Shaping a minibinder against an archease domain

A tryptophan on a beta strand is the landmark of this site on an archease domain-containing protein from Pseudomonadota. The site also includes an isoleucine-rich strand and part of a helix.

The target sequence: MNTPDAARRAQQQDRYFEHGADIGVIGRGPTVDAAFEAAAEATFAIQADLAQVHRIIIVPVQFEEGDLELALVRWLNSLLSAARCEGAILAKFWLRHEGTGWTGGASGEPWSNAHERGTEVKGATLTALSVRRVGSLWEARCVVDV

The starting binder, 77 residues long: SDPAAMQRAMAEAQRMLELQYENFAEEVEELKAGDGDSLSFIFRSDEGYRVVIRLHKATGELTMTAEPDPFAELFRQ

The two are predicted to dock like this:
Amino acid sequence: MNTPDAARRAQQQDRYFEHGADIGVIGRGPTVDAAFEAAAEATFAIQADLAQVHRIIIVPVQFEEGDLELALVRWLNSLLSAARCEGAILAKFWLRHEGTGWTGGASGEPWSNAHERGTEVKGATLTALSVRRVGSLWEARCVVDV
Amino acid sequence: SDPAAMQRAMAEAQRMLELQYENFAEEVEELKAGDGDSLSFIFRSDEGYRVVIRLHKATGELTMTAEPDPFAELFRQ
């Protein structure tokens, strides 16, 4: 997988922004939950073509956070940590929140030689972090370390 | 290992599975239609256990195993 293909599969330039040697991710959706799901998809699409990933393991995620921007970072880093611990690539994401409680998860599979690897994402950061309404959609942004 | 902590971890994993069941119904249907043998649900407890609940396609049964989590410190936040 090369850079133009990864951008196209993770949705075009509207899902990423340049930030030096690292990559900015953008998730959009009609709700905060949907925007966070899209941000997770953009983040994991840096690492592989997600259409090629079977969904045979499921990792739930649960956390408490009242600040939406910190919740985005917590969401992405929870997924990246779970994926690393399981030696897996995750391809489908779901999240719901009520008050400060967040419950979600992802599905994917262990890495194998069948996967063409993109760039490793080491973690989500506080850089360029924002969660805000833009027009009719929610927009979630942050820079991830690669 | 601590049998009581292990029992609590397994109970919480079952609760989490039930709470989120609708979120992975598609994966269950794909297992039924495809060539895979099982679907694995991986839960990590606050008390340092990793619990795997596995749905086995051939029998339709769920099995549950718990073990100390070698990555427990990464998830205690």
């Amino acid at each position: 997988m090369n850079t133009p293909d990864a951008a196209r599969r993770a949705q075009q330039q509207d899902r990423y922004f340049e930030h030096g040697a690292d990559i900015g991710v953008i998730g959009r959706g009609p709700t905060v939950d949907a925007a966070f799901e899209a941000a997770a998809e953009a983040t994991f699409a840096i690492q592989a073509d997600l259409a090629q990933v079977h969904r045979i393991i499921i990792v739930p995620v649960q956390f408490e956070e009242g600040d939406l921007e910190l919740a985005l970072v917590r969401w992405l880093n929870s997924l990246l940590s779970a994926a690393r611990c399981e030696g897996a690539i995750l391809a489908k994401f779901w999240l719901r929140h009520e008050g400060t409680g967040w419950t979600g998860g992802a599905s994917g599979e262990p890495w194998s030689n069948a996967h063409e690897r993109g760039t490793e994402v080491k973690g989500a950061t506080l850089t360029a972090l924002s969660v805000r309404r833009v027009g009719s959609l929610w927009e979630a942004r942050c820079v991830v370390d690669v | 290992s601590d049998p009581a902590a292990m029992q609590r971890a397994m109970a919480e994993a079952q609760r989490m599975l039930e709470l989120q069941y609708e979120n992975f119904a598609e994966e269950v249907e794909e297992l039924k239609a495809g060539d895979g043998d099982s679907l694995s649900f991986i839960f990590r407890s606050d008390e340092g256990y990793r619990v795997v609940i596995r749905l086995h396609k051939a029998t339709g049964e769920l099995t549950m195993t718990a073990e100390p989590d070698p990555f427990a410190e990464l998830f205690r936040q």

At the start, the binder's first strand pairs with target Ile56 and Ile58, its first helix meets target Trp94, and its tail rests against target Cys85. Nothing here is measured: structures and effects on binding are all computed.

A script picks the mutations, applying each set to the running best, initially the starting design. Mutated residues belong to the binder, and the partners they touch belong to the target.

Mutant 1 changes Gln20 to Glu, Glu26 to Phe and Ser40 to Asn. Gln20 hydrogen-bonds to Trp94 and Gly104, Glu26 forms salt bridges with Arg55 and Lys92, and Ser40 pairs backbone to backbone with Ile56 and Ile58. Computed binding goes down sharply. No reliable pose emerges, so the loss cannot be traced to any one change.

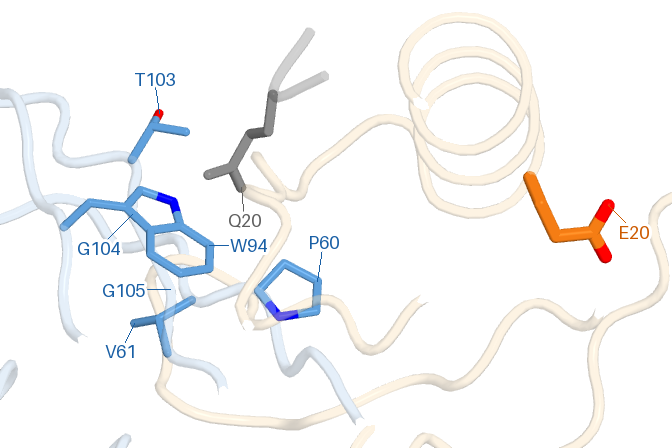
Gln20 (gray) to Glu (orange), overlaid on the earlier pose, with target residues including Trp94 and Gly104 in blue. Only one of the repeated predictions is pictured each time, with dashes for its possible hydrogen bonds; only those that persist from model to model count as bonds in the text.

Mutant 2 combines Gln14 to Arg, Glu61 to Lys and Phe71 to Asn. Only Phe71, in a loop, has a steady partner, Cys85. The predicted effect is strongly negative. The binder's placement becomes uncertain, and the contacts do not reveal why.

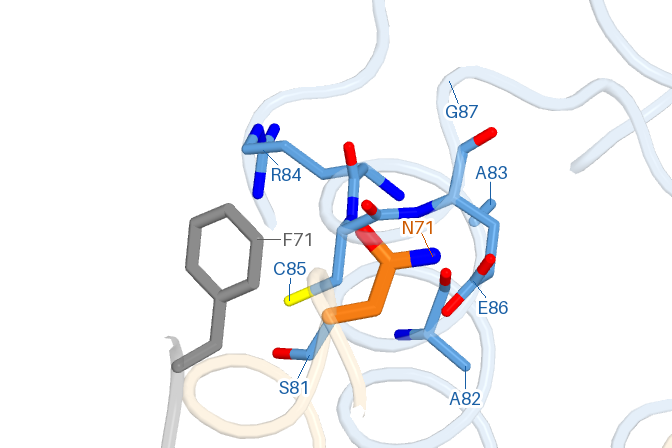
Phe71 to Asn, overlaid on the earlier pose near target Cys85.

Mutant 3 takes Ser40 to Phe, Arg50 to His and Phe71 to Tyr. Ser40 sits in the paired strand, Arg50 forms a salt bridge with Glu86, and Phe71 touches Cys85. Computed binding falls a long way. Tyr71 keeps its partner, but His50 offers Glu86 only a hydrogen bond, and Phe40 leans on Ile57 while losing its backbone bond to Ile56. The pose shifts and binder Glu26 loses its salt bridges, suggesting disruption across the interface.

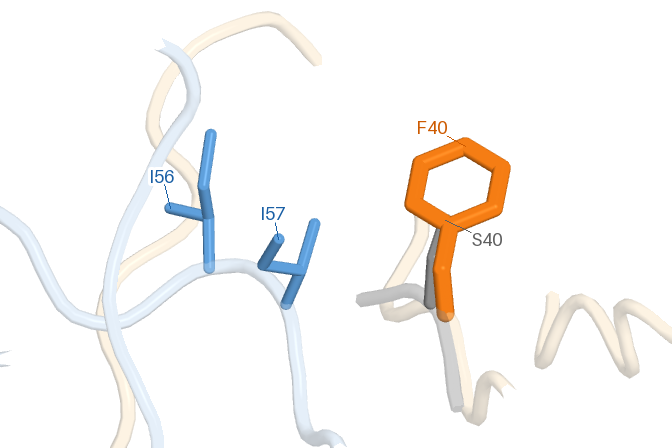
Ser40 to Phe beside target Ile56 and Ile57.

Mutant 4 changes only Glu27 to His, in the second helix, where the glutamate pairs with Arg55 and Lys92 and hydrogen-bonds to Ser107. Computed binding goes up, making this the running best. His27 lies against Trp94, binder Phe24 moves from Ile58 to Trp94 and Leu95, and binder Asn23 gains a backbone hydrogen bond with Arg96. Better packing around the tryptophan may outweigh the lost charge pairs.

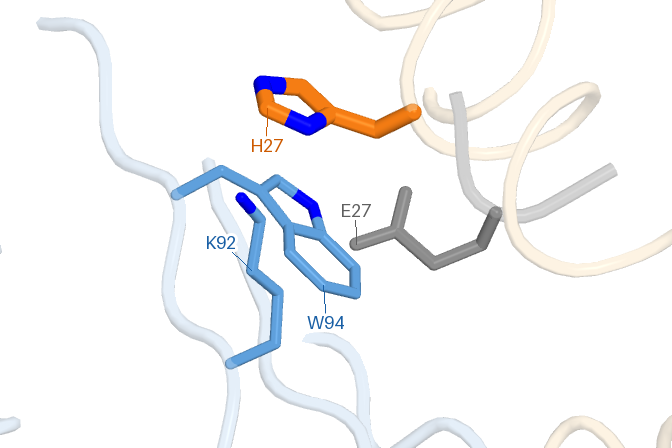
Glu27 to His near target Lys92 and Trp94, with the old binder overlaid on the new pose.

Mutant 5 brings Asn23 to Glu, Leu39 to Arg and Phe71 to Leu. Asn23 bonds with Arg96, Leu39 nestles against Ile56 and Ile58, and Phe71 meets Cys85. The predicted effect is large and negative, with no dependable pose. Putting a charge against the isoleucines is one plausible cause.

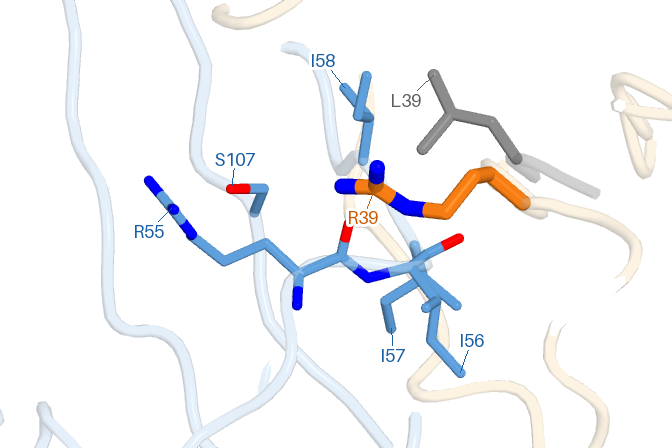
Leu39 to Arg, overlaid on the earlier pose beside target Ile56 and Ile58.

Mutant 6 has one mutation, Arg50 to Asn, at the second-strand position that pairs with Glu86. Computed binding drops steeply, and the binder cannot be placed with confidence. Short, neutral asparagine cannot form a salt bridge, which suggests that this charge pair is an anchor.

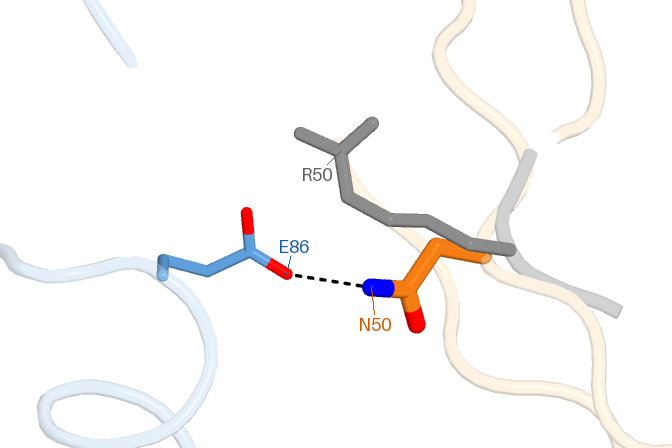
Arg50 to Asn with target Glu86.

Mutant 7 joins Gln14 to Arg, Asp35 to Glu and Glu61 to Lys. Only the loop residue Asp35 has a lasting contact, with His54. The predicted effect is heavily negative and the pose unresolved. The mutations shared with mutant 2 may matter despite lying outside the interface, but neither is tested alone.

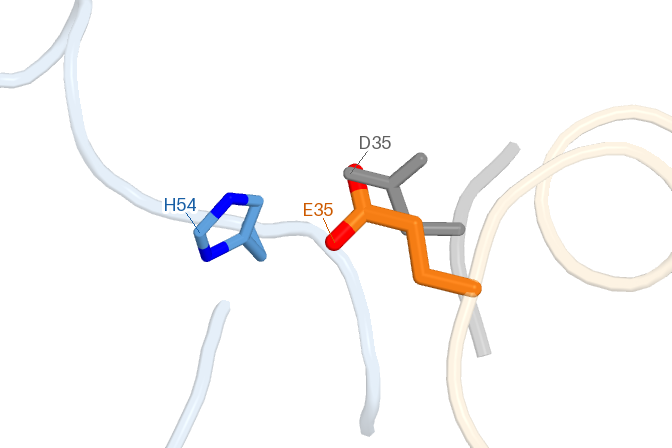
Asp35 to Glu with target His54.

Mutant 8 changes Phe24 to Met, Glu30 to Val and Leu39 to Thr. Phe24, in a loop, covers Trp94, Leu95, Arg96, Thr103 and Gly104; Glu30 pairs with Arg55; Leu39 touches Ile56 and Ile58. Computed binding goes far down, leaving no trustworthy pose. A ring, a charge and some hydrophobic surface disappear together, and any could matter.

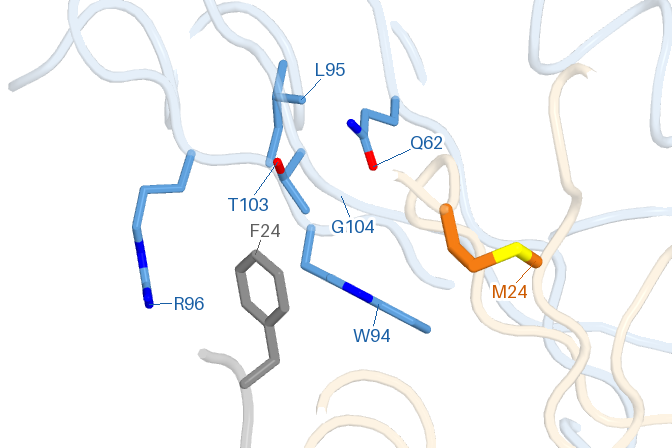
Phe24 to Met, overlaid on the earlier pose near target Trp94, Leu95 and Arg96.

Mutant 9 takes Phe24 to Trp, Leu31 to Lys and Ile42 to Thr. Phe24 covers the Trp94 patch, Leu31 sits among Arg55, Ile58, Trp94 and Ser107, and Ile42 touches Ile57 and Glu86 while its backbone pairs with Ile58. A strongly negative predicted effect follows. The pose is uncertain, though making nonpolar contact residues polar could contribute.

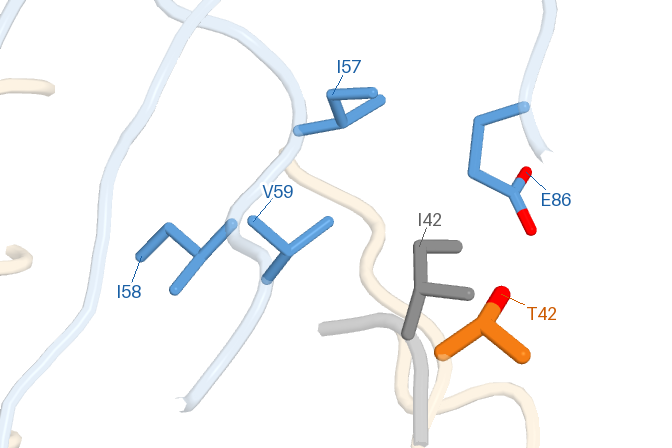
Ile42 to Thr, overlaid on the earlier pose near target Ile57, Ile58 and Glu86.

Mutant 10 changes just Phe24 to Val, replacing the ring that spans Trp94 and its neighbors. Computed binding goes down substantially. Valine reaches only Trp94, and although binder Phe43 gains Pro60, binder Leu39 loses Ile56 and binder Arg44 loses its hydrogen bond to Cys85. Valine is probably too small for this spot.

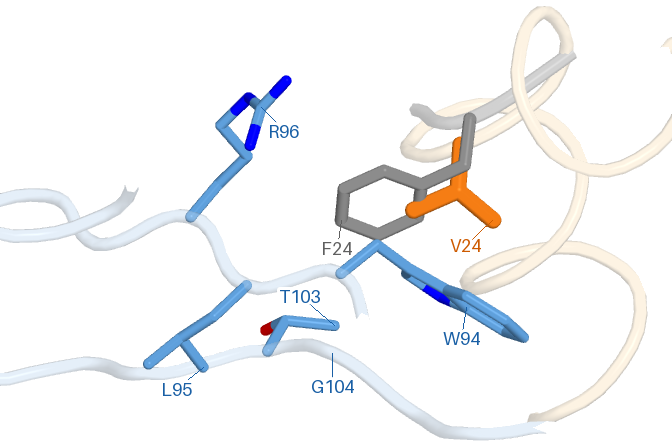
Phe24 to Val with target Trp94, Leu95, Arg96, Thr103 and Gly104.

Mutant 11 turns Ser40 to Tyr, where the backbone bonds to Ile56 and Ile58. The predicted effect is severely negative, and no clear pose remains. Backbone bonds need no particular side chain, but a bulky ring may crowd the paired strands, as phenylalanine may in mutant 3.

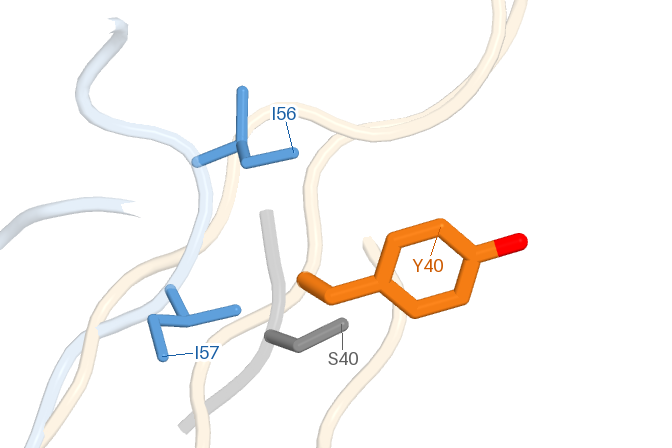
Ser40 to Tyr, overlaid on the earlier pose beside target Ile56 and Ile57.

Mutant 12 switches Glu30 to Tyr, at the second helix's salt bridge with Arg55. Computed binding plunges. Without a reliable pose, the lost charge and the added bulk are both possible explanations.

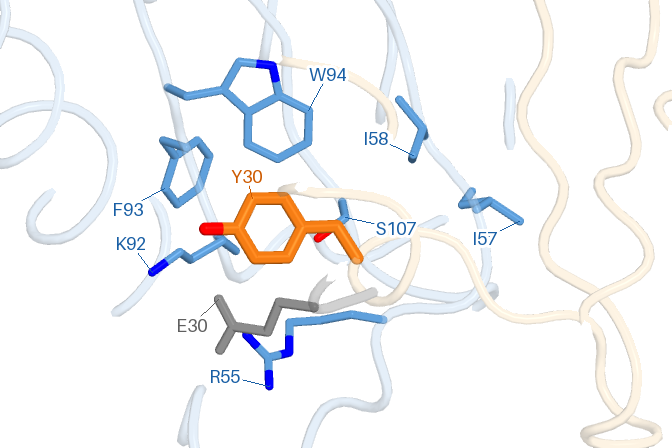
Glu30 to Tyr, overlaid on the earlier pose near target Arg55 and Lys92.

Mutant 13 combines Met16 to Asn, Gln20 to Ala and Leu39 to Val. Met16 rests on Pro60 and Gln62, Gln20 bonds to Trp94 and Gly104, and Leu39 meets Ile56 and Ile58. The predicted effect is negative by a wide margin. Asn16 only grazes Gln62, Ala20 has no steady partner, and Val39 scarcely reaches the isoleucines. Together, the shorter side chains probably loosen the fit.

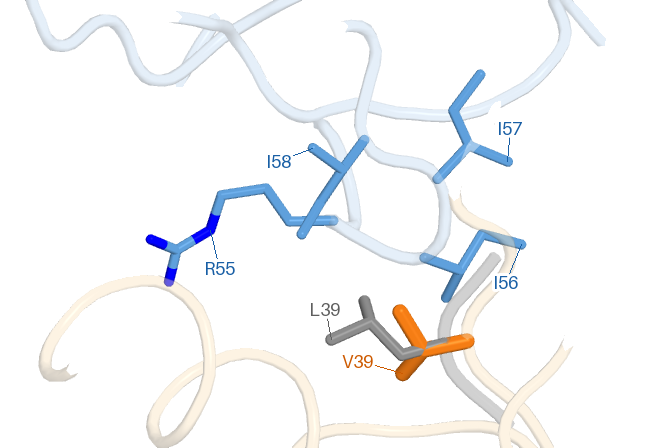
Leu39 to Val beside target Ile56 and Ile58.

Mutant 14 makes Gln20 to Asp, Leu31 to Lys and Arg50 to His. Gln20 and Leu31 both contact Trp94, and Arg50 pairs with Glu86. Down goes computed binding, by a lot, with no settled pose. Losing Arg50 may be enough, and Lys31 would also bring positive charge near target Arg55.

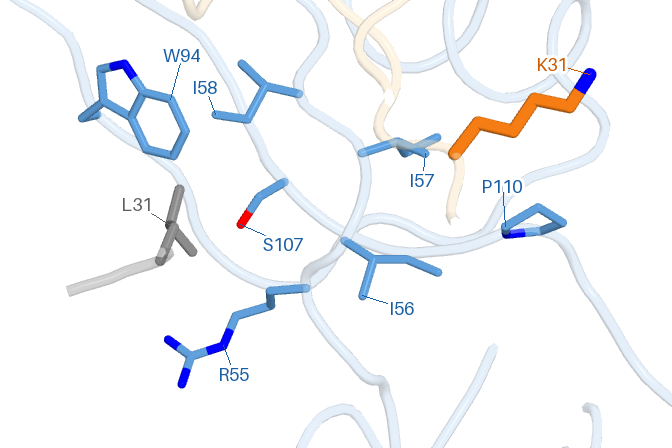
Leu31 to Lys, overlaid on the earlier pose near target Arg55, Ile58 and Trp94.

Mutant 15 changes Phe24 to Trp, Glu30 to Asp and Arg50 to Glu, residues that meet the Trp94 patch, Arg55 and Glu86 respectively. The predicted effect is deeply negative. Trp24 lies on Pro60 and Trp94, Asp30 pairs with Lys92 instead, and Glu50 sits close to Glu86. Repulsion between these glutamates likely contributes, as may the hydrogen bonds lost by binder Gln20, Asn23 and Arg44.

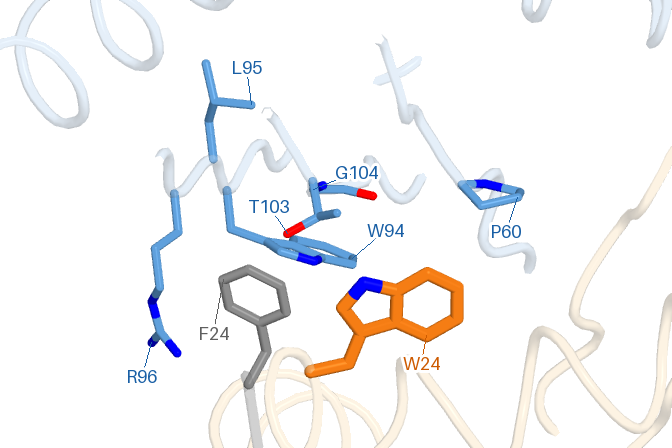
Phe24 to Trp with target Pro60 and Trp94.

Mutant 16 takes Glu30 to Gln, Leu39 to Thr and Arg50 to Lys. Glu30 pairs with Arg55, Leu39 touches Ile56 and Ile58, and Arg50 pairs with Glu86. Computed binding falls sharply. Lys50 preserves its salt bridge, but Gln30 only hydrogen-bonds to Arg55, Thr39 loses Ile58, and binder Leu31 leaves Trp94 and Ser107. Keeping the charge at position 50 apparently does not suffice.

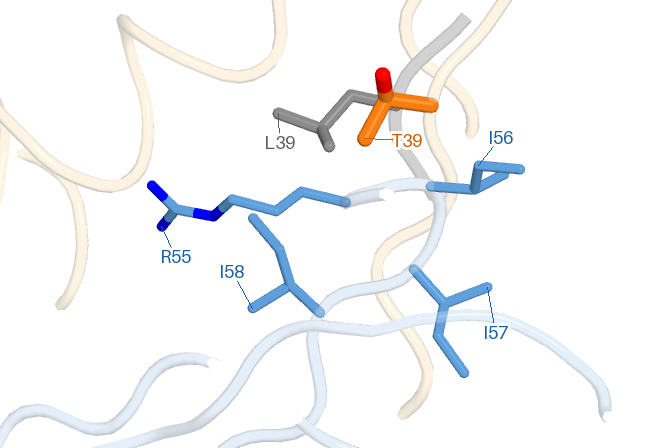
Leu39 to Thr beside target Ile56 and Ile58.

Mutant 17 combines His27 to Glu, Phe71 to Asn and Phe75 to Arg. His27 touches Trp94, Phe71 touches Cys85, and Phe75, in the third helix, currently has no steady partner. The predicted effect is positive, and this becomes the running best. The restored Glu27 pairs with Lys92 while touching Trp94. Asn71 hydrogen-bonds to the Cys85 backbone, Arg75 makes a backbone hydrogen bond with Ser81, and both rest against Cys85. These polar contacts may explain the gain, though no mutation can be credited alone.

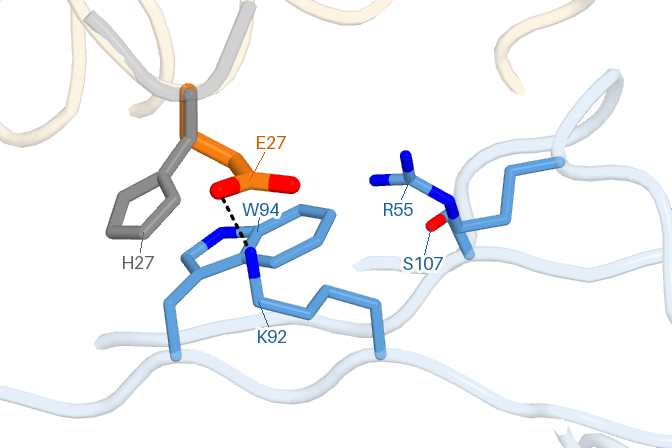
His27 to Glu with target Lys92 and Trp94.

Mutant 18 changes Gln20 to Met, Ser38 to Gln and Ile42 to Met. Gln20 bonds to Trp94 and Gly104, Ser38 brushes Ile56, and Ile42 contacts Ile57, Ile58 and Glu86. Computed binding holds about level, so the running best stays. Gln38 and Met42 keep the old contacts, while Met20 settles against Ile58 and Trp94, perhaps making up for the lost hydrogen bonds.

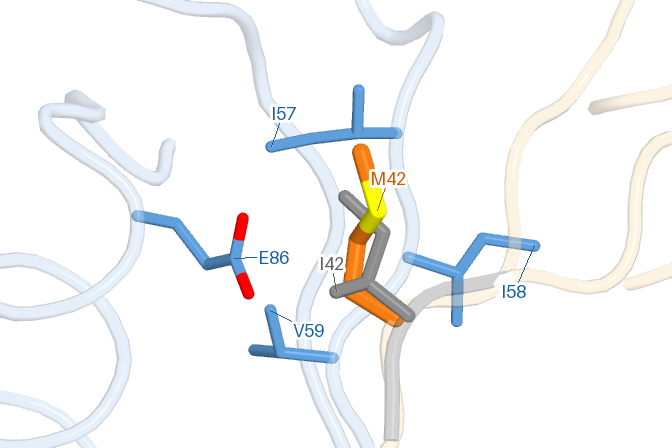
Ile42 to Met with target Ile57, Ile58 and Glu86.

Mutant 19 brings Phe24 to Ile, Arg44 to Lys and Leu74 to Glu. Phe24 covers the Trp94 patch, Arg44 touches Cys85 and pairs with Glu86, and Leu74 leans on Arg84. The predicted effect is roughly neutral, and the mutations are not kept. Lys44 retains the salt bridge, Glu74 skims Arg84 and Cys85, and Ile24 moves to Ile58. Binder Gln20 and Asn23 take over part of the vacated patch, which may be why this fares better than valine at position 24.

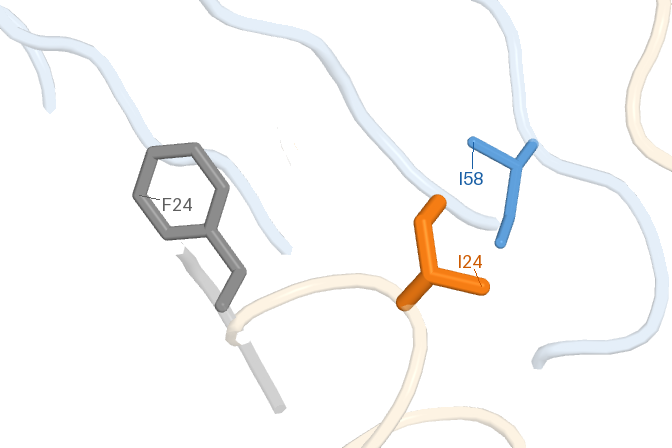
Phe24 to Ile near target Ile58, with the old binder overlaid on the new pose.

The best design overall is mutant 17: SDPAAMQRAMAEAQRMLELQYENFAEEVEELKAGDGDSLSFIFRSDEGYRVVIRLHKATGELTMTAEPDPNAELRRQ

Its computed binding is far above the start's, and its modelled interface is confident. Because position 27 returns to glutamate, the only net mutations are Phe71 to Asn and Phe75 to Arg.

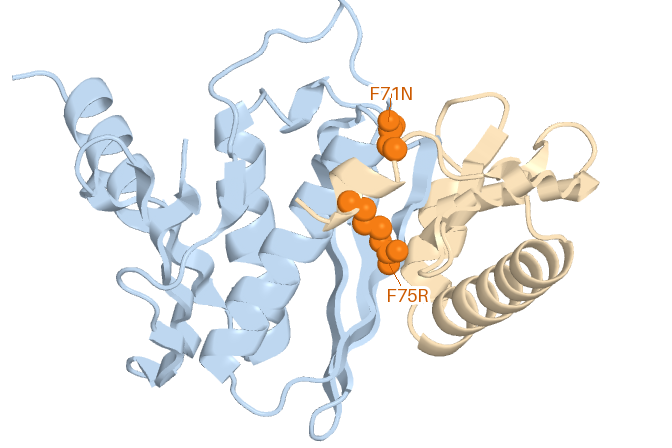
The final complex, with the target pale blue, the binder pale orange and side chains that differ from the start as orange spheres.

The predictions favor a binder strand paired with target Ile56 and Ile58, carrying a small residue at 40 and sizeable nonpolar ones at 39, 41 and 42. Around target Trp94, they favor binder Phe24 and Leu31 with a long side chain at 20, although Ile24 is tolerated in one combination. Charges are best matched: binder Glu27 and Glu30 toward the target's Arg55 and Lys92 patch, and binder Arg50 and a positive residue at 44 toward target Glu86. At the target helix, they favor the hydrogen-bonding combination of binder Asn71 and Arg75. The clearest things to avoid in the binder, each tested alone, are a small valine at 24, a bulky tyrosine at 30 or 40, and a neutral asparagine at 50.